Mutations in a minibinder against hydroxyacylglutathione hydrolase

A tryptophan, set in a loop beside a cluster of histidines, is the most distinctive residue of the site examined on hydroxyacylglutathione hydrolase. The binder was a 63-residue protein with two helices and a C-terminal tail. All structures and binding effects described here were computed, and none was measured.

Target sequence: MIVHRIPMFQDNYSYLIVDEVTQMAAVVDPAEPSAVLRLVADLNVDLVSVLCTHHHWDHAGGNLAIQHEFPQVAIIGGKYDAPRIPGITAALDHGDELSVGRLTGRVLSVPCHTRGHIAYIFEDALFCGDTLFVGGCGRFFEGDATQMYAALHDVLGELKDEVRVFCGHEYTVSNLRFCKLVEPANNAIDEKLSWALQRRQCGEFTVPSTLGEERTYNPFMRTHHPSVQAFAGSSDPVEVLRVLRQRKDEFR

Starting binder sequence: SEDDRKILEEMRENLEKALKALEKLEGLSPEVKRRMLEAFLEWMRERYEDFRANGGRYRPFRQ

Co-folded model of the target and the binder:
């Protein structure tokens, strides 16, 4: 399996998943269709599906143009976001499986950023949209701290450290600056921030990360850790997560 | 108010992005372009409804 990172707009990521055996491909969140169509043509792959993490326009906004170019393409999304996903052809829910050629993927329901938000996992690659970022998490537009806690800890928390995190936005430097506010003595944050700054200075991407590294510096994944609890003023992990999101919304 | 100015500014920026993206798409029928614009406008309507439901307090559409 090959994953191509496709930058879009100011800070969005789309991903092209290619099965090397069949040359069948799927695209995740193809917000700018021209970039996707160019890459598909350049690679000479068979685009068989669009994998939507959620309905927001900066993720699903290119769906109809992709469908126009490839009328047989499957447009896949989460059951509870599906009515708002342009061009939707199949709605999946937690534990459902899908294929890209010989690659088998699985759907994980992670409602909060939107009520129908899903993530896709293929082998060791997690496509989580706007639920989990490098050093952060998404805003709770259609959920609350209880739901985001379940998404990050009960669902994504079950995944192995080696799982690669392909998230929806290039927010790494800004997120890690907030991480440093939360845990000033955590050296993993300093190391990751230095790395991310060098990457961005050279015009390079900070995605993917791994769940293993996220557990070392991402305060939204560390709600049980004493330093994060001290910052939030609570030992209740759900309340900690609520306070972290509130403080992040206020952070400049 | 300042919150009103901020949400109008973000909506304007997103509209400009959407119009530029549509201009880059050659060969699409007017019907497909209209459906893409309708999806965008529905997303803008969702963001405005969220703003009203939050007591007119601005929240960025991103992050």
């Amino acid at each position: 399996m090959i994953v191509h990172r496709i930058p879009m707009f100011q800070d969005n990521y789309s991903y092209l998943i290619v099965d090397e055996v069949t040359q069948m491909a799927a695209v995740v969140d193809p917000a700018e269709p021209s970039a996707v169509l160019r890459l598909v043509a350049d690679l000479n792959v068979d685009l068989v599906s669009v994998l939507c993490t959620h309905h927001h326009w900066d993720h699903a906004g290119g769906n109809l143009a992709i469908q126009h170019e490839f009328p047989q393409v499957a447009i896949i999304g989460g059951k509870y976001d599906a009515p708002r996903i342009p061009g939707i052809t199949a709605a999946l829910d937690h534990g459902d499986e899908l294929s890209v050629g010989r690659l088998t993927g699985r759907v994980l329901s992670v409602p909060c950023h939107t009520r129908g938000h899903i993530a896709y996992i293929f082998e060791d690659a997690l496509f989580c949209g706007d639920t989990l970022f490098v050093g952060g998490c998404g805003r709770f537009f259609e959920g609350d701290a209880t739901q985001m806690y379940a998404a990050l800890h009960d669902v994504l928390g079950e995944l192995k450290d080696e799982v690669r995190v392909f998230c929806g936005h290039e927010y790494t430097v800004s997120n890690l600056r907030f991480c440093k506010l939360v845990e000033p003595a955590n050296n993993a944050i300093d190391e990751k921030l230095s790395w991310a700054l060098q990457r961005r200075q050279c015009g390079e991407f900070t995605v993917p990360s791994t769940l293993g590294e996220e557990r070392t510096y991402n305060p939204f994944m560390r709600t049980h850790h004493p330093s994060v609890q001290a910052f939030a003023g609570s030992s209740d992990p759900v309340e900690v997560l609520r306070v972290l999101r509130q403080r992040k919304d206020e952070f400049r | 108010s300042e919150d009103d100015r901020k949400i109008l500014e973000e909506m304007r920026e997103n509209l400009e992005k959407a119009l530029k993206a549509l201009e880059k798409l050659e060969g699409l029928s007017p019907e497909v372009k209209r459906r893409m614009l309708e999806a965008f406008l529905e997303w803008m309507r969702e963001r405005y409804e969220d703003f009203r439901a939050n007591g007119g307090r601005y929240r960025p559409f991103r992050q």

Each variant was made from, and compared with, the best design up to that point, called the parent. All mutations were in the binder.

(1) G27E+M36Y altered Gly27, a loop residue that grazed target His68, and Met36, which lay against target Leu64 and Ala65 from helix 2. The pair was predicted to destabilize the complex severely and was discarded. No reliable binding pose emerged. A rigid tyrosine ring may not fit where the flexible methionine met the target helix, although the loss of glycine could also have contributed.

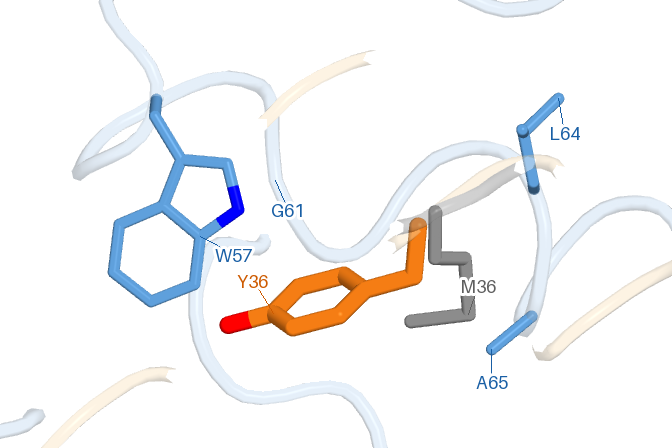
M36Y is laid onto the parent's pose near target Trp57, Gly61, Leu64 and Ala65, with the old side chain in gray, the new one in orange and target residues in blue. In every panel, a dashed line is a polar contact in that particular model; the text counts only contacts that most of the models share.

(2) E46D shortened a helix 2 glutamate that formed a hydrogen bond to target His55 and a salt bridge with target Arg84, while lying near the like-charged target Glu142. Modeling suggested that the binder lost much of its affinity, and the parent was kept. Asp46 made no steady contact, and binder Arg47 lost its hydrogen bond to target His56. Aspartate carries the same charge on a shorter arm, so it probably could not reach the partners used in this pose.

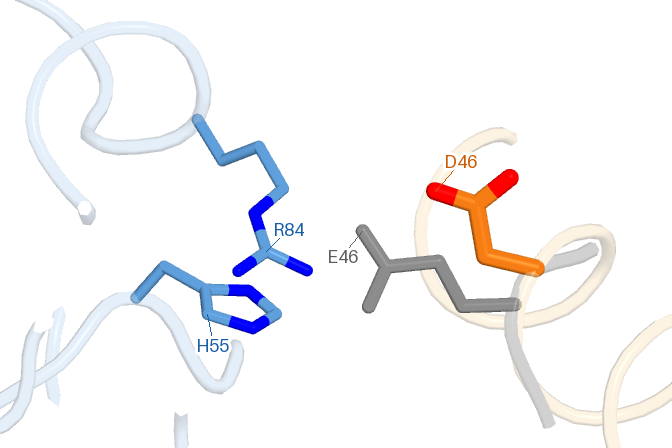
E46D is shown with target His55 and Arg84.

(3) R35Q replaced a helix 2 arginine that rested on target Leu64. Under this mutation the interface was expected to become weaker, so it was not retained. Gln35 only brushed the leucine. Arginine can cover a hydrophobic residue with its long stem while leaving its charged tip in water, and glutamine may have been a poor substitute for that combination.

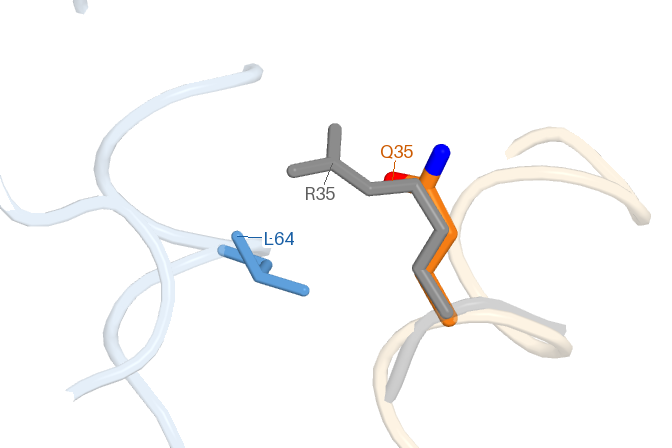
R35Q is shown with target Leu64.

(4) D4E lengthened an acidic residue near the start of helix 1 that had no steady contact with the target. The computed outcome was a more stable complex, and the variant became the parent. Glu4 also stayed clear of the target, but in the tail, binder Arg59 now leaned on target Phe141 and binder Gln63 on target Arg139. Glutamate favors helices more than aspartate does, which could have helped indirectly. The contacts at position 4 did not explain the gain.

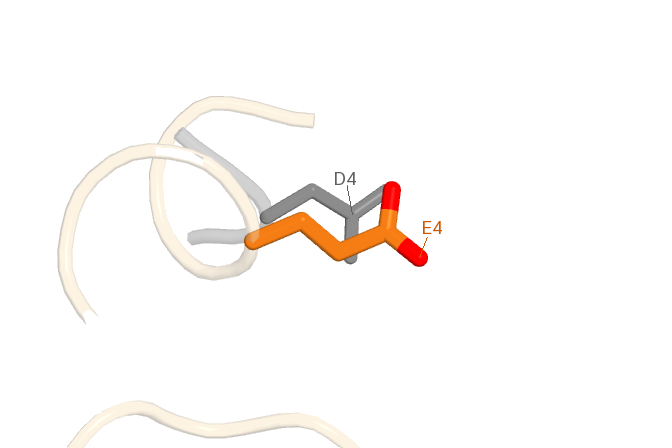
D4E is shown with no target residue close enough to be drawn.

(5) R62I changed a tail arginine that formed a salt bridge with target Asp11 and a backbone hydrogen bond to target Arg139. The models indicated a loss of affinity, and the mutation was dropped. Ile62 lay against target Asp58 and kept neither interaction. Binder Gln63 gained a hydrogen bond to target Arg139 but lost its backbone bond to target Tyr171, and binder Pro60 lost its backbone bond to target Arg139. Isoleucine branches close to the main chain and may have disturbed the tail conformation that supported these bonds.

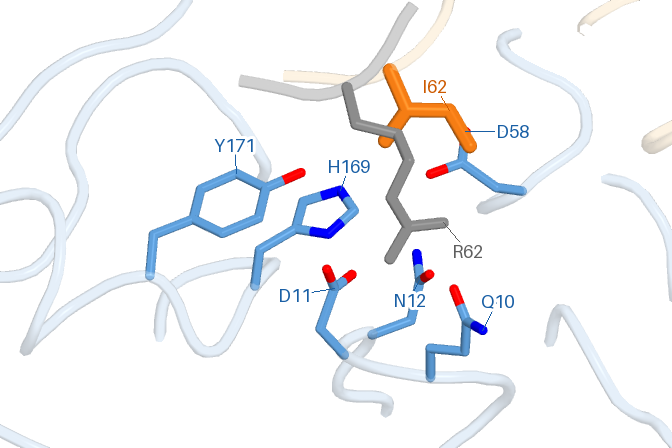
R62I is shown with target residues including Asp11, Asp58, His169 and Tyr171.

(6) F40E+Q63I combined changes in helix 2 and at the C terminus. Phe40 had rested on target Trp57, while Gln63 had lain against target Arg139 and Tyr171 and hydrogen-bonded to both, as well as to target Asn175. The interface was predicted to become far weaker, and the parent stood. The variant could not be placed on the target with confidence. A charge against the tryptophan ring and the loss of a hydrogen-bonding amide at the terminus were both plausible causes, and they could not be separated.

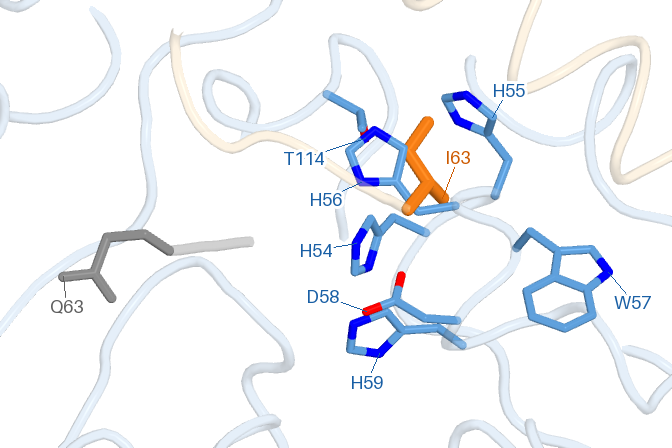
Q63I is shown with the variant laid onto the parent's pose, together with target residues including His55, His56, Trp57 and Asp58.

(7) D50N+F61H altered Asp50 in helix 2 and Phe61 in the tail, each in marginal contact with target Phe141. The pair left the predicted stability of the complex essentially unchanged and was not adopted. Asn50 had no steady partner, whereas His61 met target His56 and Asp58 and hydrogen-bonded to the latter. Binder Lys17, Ala39 and Arg62 picked up target Trp57, Pro86 and Gln10, respectively. However, binder Arg47 lost target His56 and Phe141, and binder Gln63 lost its main-chain bond with target Arg139. Gains and losses apparently offset each other.

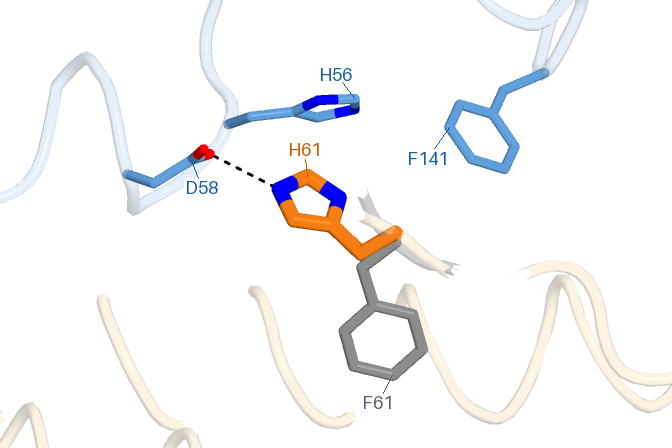
F61H is shown with target His56, Asp58 and Phe141.

(8) M36L exchanged the methionine against target Leu64 and Ala65 for another hydrophobic residue of similar size. Modeling pointed to a large loss of affinity, and Met36 was kept. No dependable pose was obtained. Because this mutation was made alone, it showed that hydrophobicity was not sufficient here. The slender, unbranched methionine probably fitted the target helix in a way that neither a forked side chain nor a ring could.

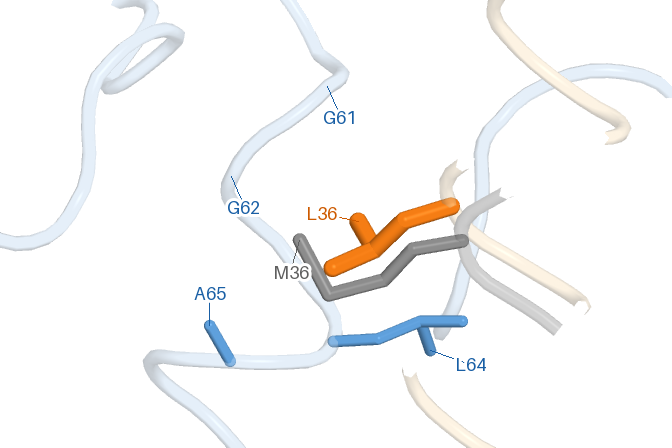
M36L is shown with target Gly61, Gly62, Leu64 and Ala65.

(9) R59M removed the charge from a tail residue that leaned on target Phe141. With this mutation the modeled interface became weaker, and the parent was retained. Met59 only skimmed target Arg139. Binder Arg47 also came away from target Phe141, and binder Gln63 lost its main-chain bond with target Arg139. Arginine's flat, charged end pairs well with aromatic rings and may have helped to position the tail in this parent.

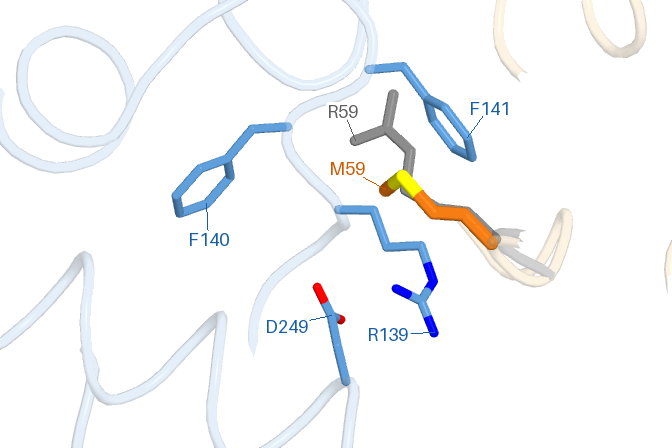
R59M is shown with target Arg139, Phe140, Phe141 and Asp249.

(10) K24H+W43P replaced Lys24 in helix 1, which formed a salt bridge with target Glu32, and Trp43 in helix 2, which lay on target His56 and Trp57. The calculated result was a strongly destabilized complex, and the pair was rejected. The models did not settle on a trustworthy pose. Proline lacks the backbone NH needed within a helix and probably distorted helix 2, while the shorter, mostly neutral histidine was unlikely to preserve the salt bridge. Neither effect was tested alone.

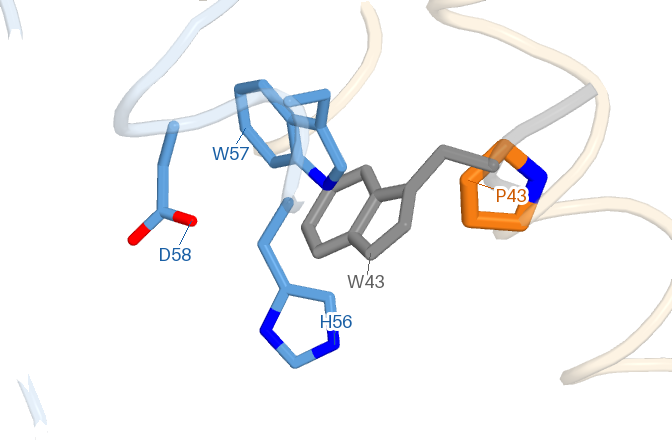
W43P is shown with target His56, Trp57 and Asp58.

(11) G27T+R47L changed the loop glycine near target His68 and a helix 2 arginine that hydrogen-bonded to target His56 and touched target Phe141. Modeling suggested a steep fall in affinity, so neither mutation was carried forward. Thr27 remained at the fringe of target His68, and Leu47 made no steady contact. In the tail, Arg62 gained target Tyr171, but Arg59 left target Phe141, Pro60 no longer rested on target Arg139, and Gln63 lost its main-chain bond to that arginine. Leucine lacks arginine's reach and hydrogen-bond donors, though threonine could also have strained the loop.

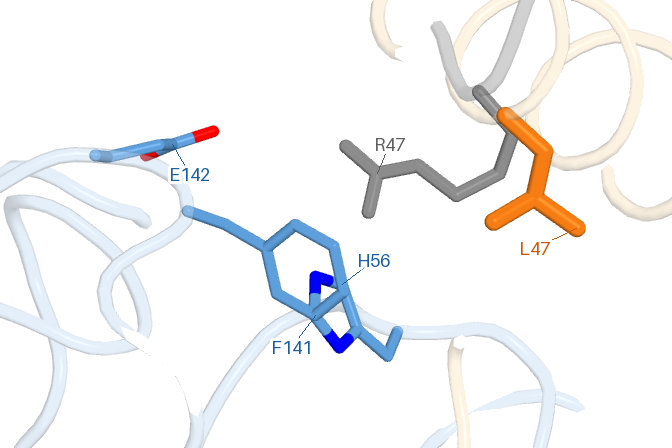
R47L is shown with target His56, Phe141 and Glu142.

(12) R35L placed a purely hydrophobic side chain where arginine rested on target Leu64. The interface was expected to become much weaker, and Arg35 stayed. Leu35 still touched target Leu64, but the binder shifted. Binder Val32 and Met36 left that leucine and binder Leu28 left target His68, while binder Ala21, Leu25 and Met36 gained target Phe9, Glu32 and Pro33, respectively. Together with R35Q, this suggested that arginine's length or charge helped to set the pose, beyond simply touching the leucine.

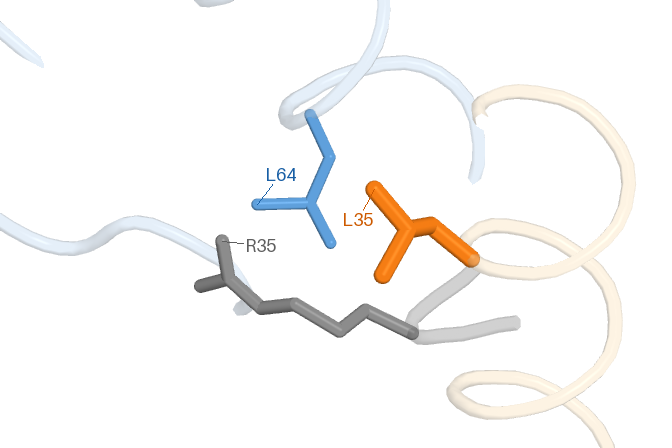
R35L is shown with target Leu64.

(13) S29P+R62Y altered Ser29, just ahead of helix 2 and in faint contact with target His68, and Arg62, with its salt bridge to target Asp11 and backbone bond to target Arg139. The pair was predicted to stabilize the complex and gave the new parent. Pro29 sat against target His68. Tyr62 lay on target Asp58 and, unlike isoleucine, kept the backbone bond, so the salt bridge appeared dispensable. Binder Arg59 lost target Phe141, and binder Gln63 no longer rested on target Arg139. Proline may have stiffened the loop and tyrosine may have suited the tail's conformation, but the gain could not be assigned to either.

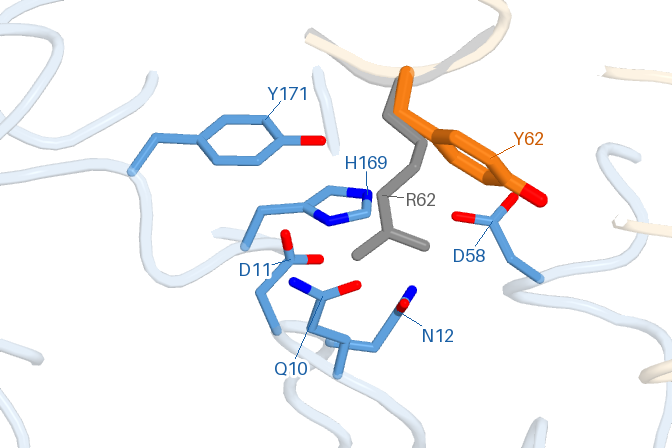
R62Y is shown with target residues including Asp11, Asp58, His169 and Tyr171.

(14) M36L was made again in the new parent, where Met36 still lay against target Leu64 and Ala65. The binder lost much of its modeled affinity, and the mutation was discarded. This time a pose was obtained, in which Leu36 touched target Leu64 but no longer Ala65. New contacts from binder Asp50, Tyr62 and Gln63 to target Phe141, His169 and Ser174, respectively, did not compensate. The repeated result supported the inference that methionine's shape mattered.

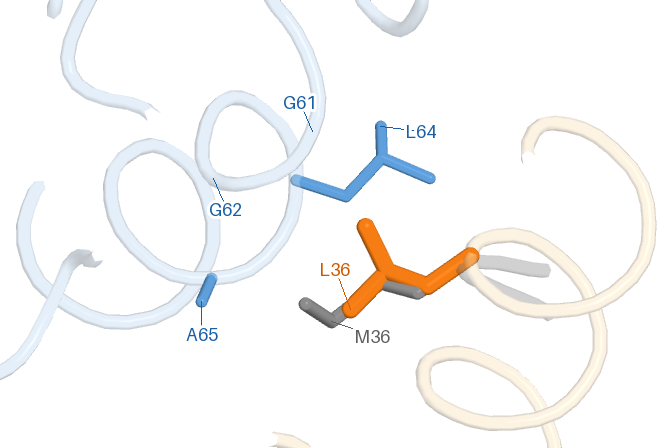
M36L in the new parent is shown with target Gly61, Gly62, Leu64 and Ala65.

(15) L28Y enlarged a residue in the loop between the helices that lay on target Ala65 and His68. The predicted interface was neither appreciably stronger nor weaker, and the parent was kept. Tyr28 preserved both contacts and extended to target Glu69, forming a hydrogen bond, but binder Val32 lost target Leu64. The position evidently had room for a ring, although a probably exposed hydrogen bond may have been worth no more than the packing given up.

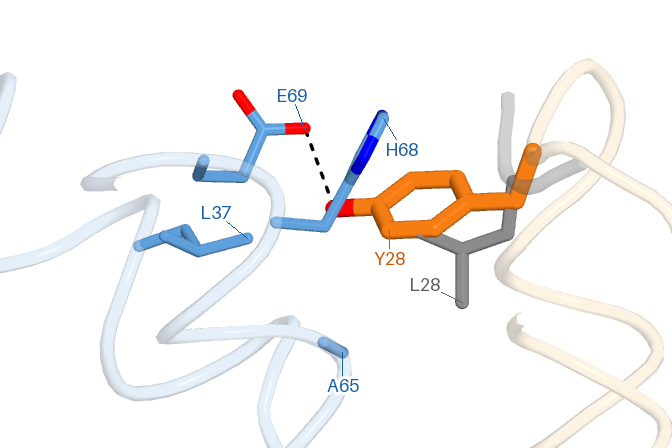
L28Y is shown with target Leu37, Ala65, His68 and Glu69.

(16) W43Q replaced the helix 2 tryptophan on target His56 and Trp57 with a smaller, polar residue. The computed effect was to stabilize the complex, and this variant became the parent. Gln43 fitted against target His55, His56 and Trp57 and hydrogen-bonded to the backbone of His55 and Trp57. Binder Asn14 reached target Trp57 as binder Ala18 left it, and binder Phe61 settled on target His56 and Trp57. The amide probably satisfied backbone groups that the bulky indole had only covered. Binder Glu46 lost its bonds to target His55 and Arg84, which were therefore not essential in this arrangement.

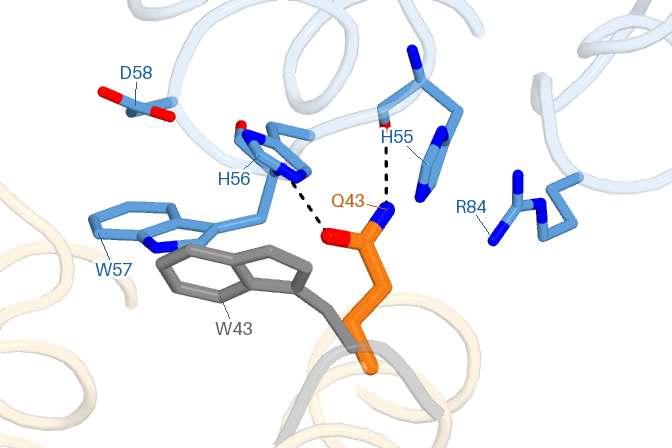
W43Q is shown with target His55, His56, Trp57, Asp58 and Arg84.

(17) A21G+F40L trimmed Ala21 in helix 1, which grazed target Phe9 and Glu32, and Phe40, which rested on target Trp57. Modeling suggested that the binder lost affinity, and the pair was not kept. Gly21 made no steady contact, while Leu40 stayed on the tryptophan and binder Ala18 returned to it. Binder Lys24 lost its salt bridge with target Glu32, and binder Asp50 came near the like-charged target Glu142. Glycine may have loosened helix 1, or leucine may have covered the tryptophan less well than an aromatic ring.

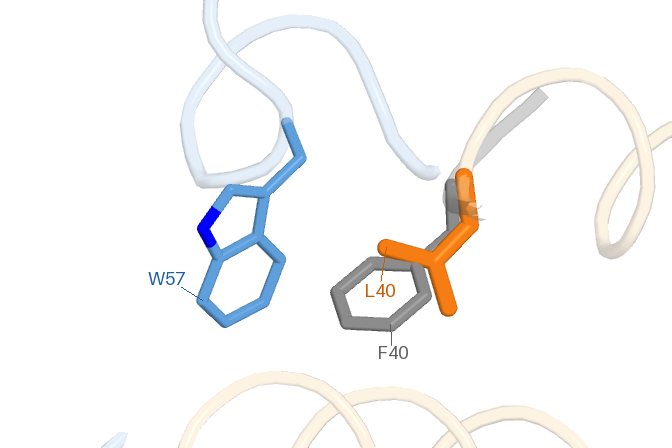
F40L is shown with target Trp57.

The best design was variant 16, which carried D4E+S29P+W43Q+R62Y. Its interface was modeled with confidence, and its predicted binding was far better than that of the starting design.

Final binder sequence: SEDERKILEEMRENLEKALKALEKLEGLPPEVKRRMLEAFLEQMRERYEDFRANGGRYRPFYQ

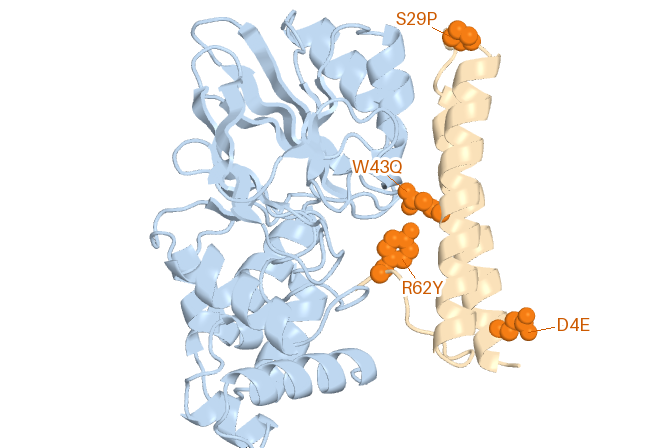
The whole final complex is shown with the target in pale blue, the binder in pale orange and the side chains that differ from the start as orange spheres.

Overall, the predictions favored a binder that surrounded target Trp57, here with Asn14, Lys17, Phe40, Gln43, Met44 and Phe61. Position 43 was best served by an amide able to bond to the target's backbone. An aromatic ring at 40 remained the safer choice, though its replacements were tested only in pairs. Along the target helix bearing Leu64, Ala65 and His68, the models preferred unbranched methionine at binder position 36 and arginine at 35, with leucine or tyrosine at 28 and with Pro29 and Val32 against the histidine. Nearby, binder Lys24 paired with target Glu32, and binder Leu25 covered target Pro33 and Ser34.

In the tail, the predictions favored preserving the backbone hydrogen bonds from Pro60 and Tyr62 to target Arg139, and from Gln63 to target Tyr171 and Arg245. They argued against leucine at 35 or 36, glutamine at 35, isoleucine at 62 and, in the parents tested, aspartate at 46 or methionine at 59. On the weaker evidence of paired mutations, they also disfavored proline or glycine within the helices, a charge at 40, leucine at 47 and isoleucine at 63.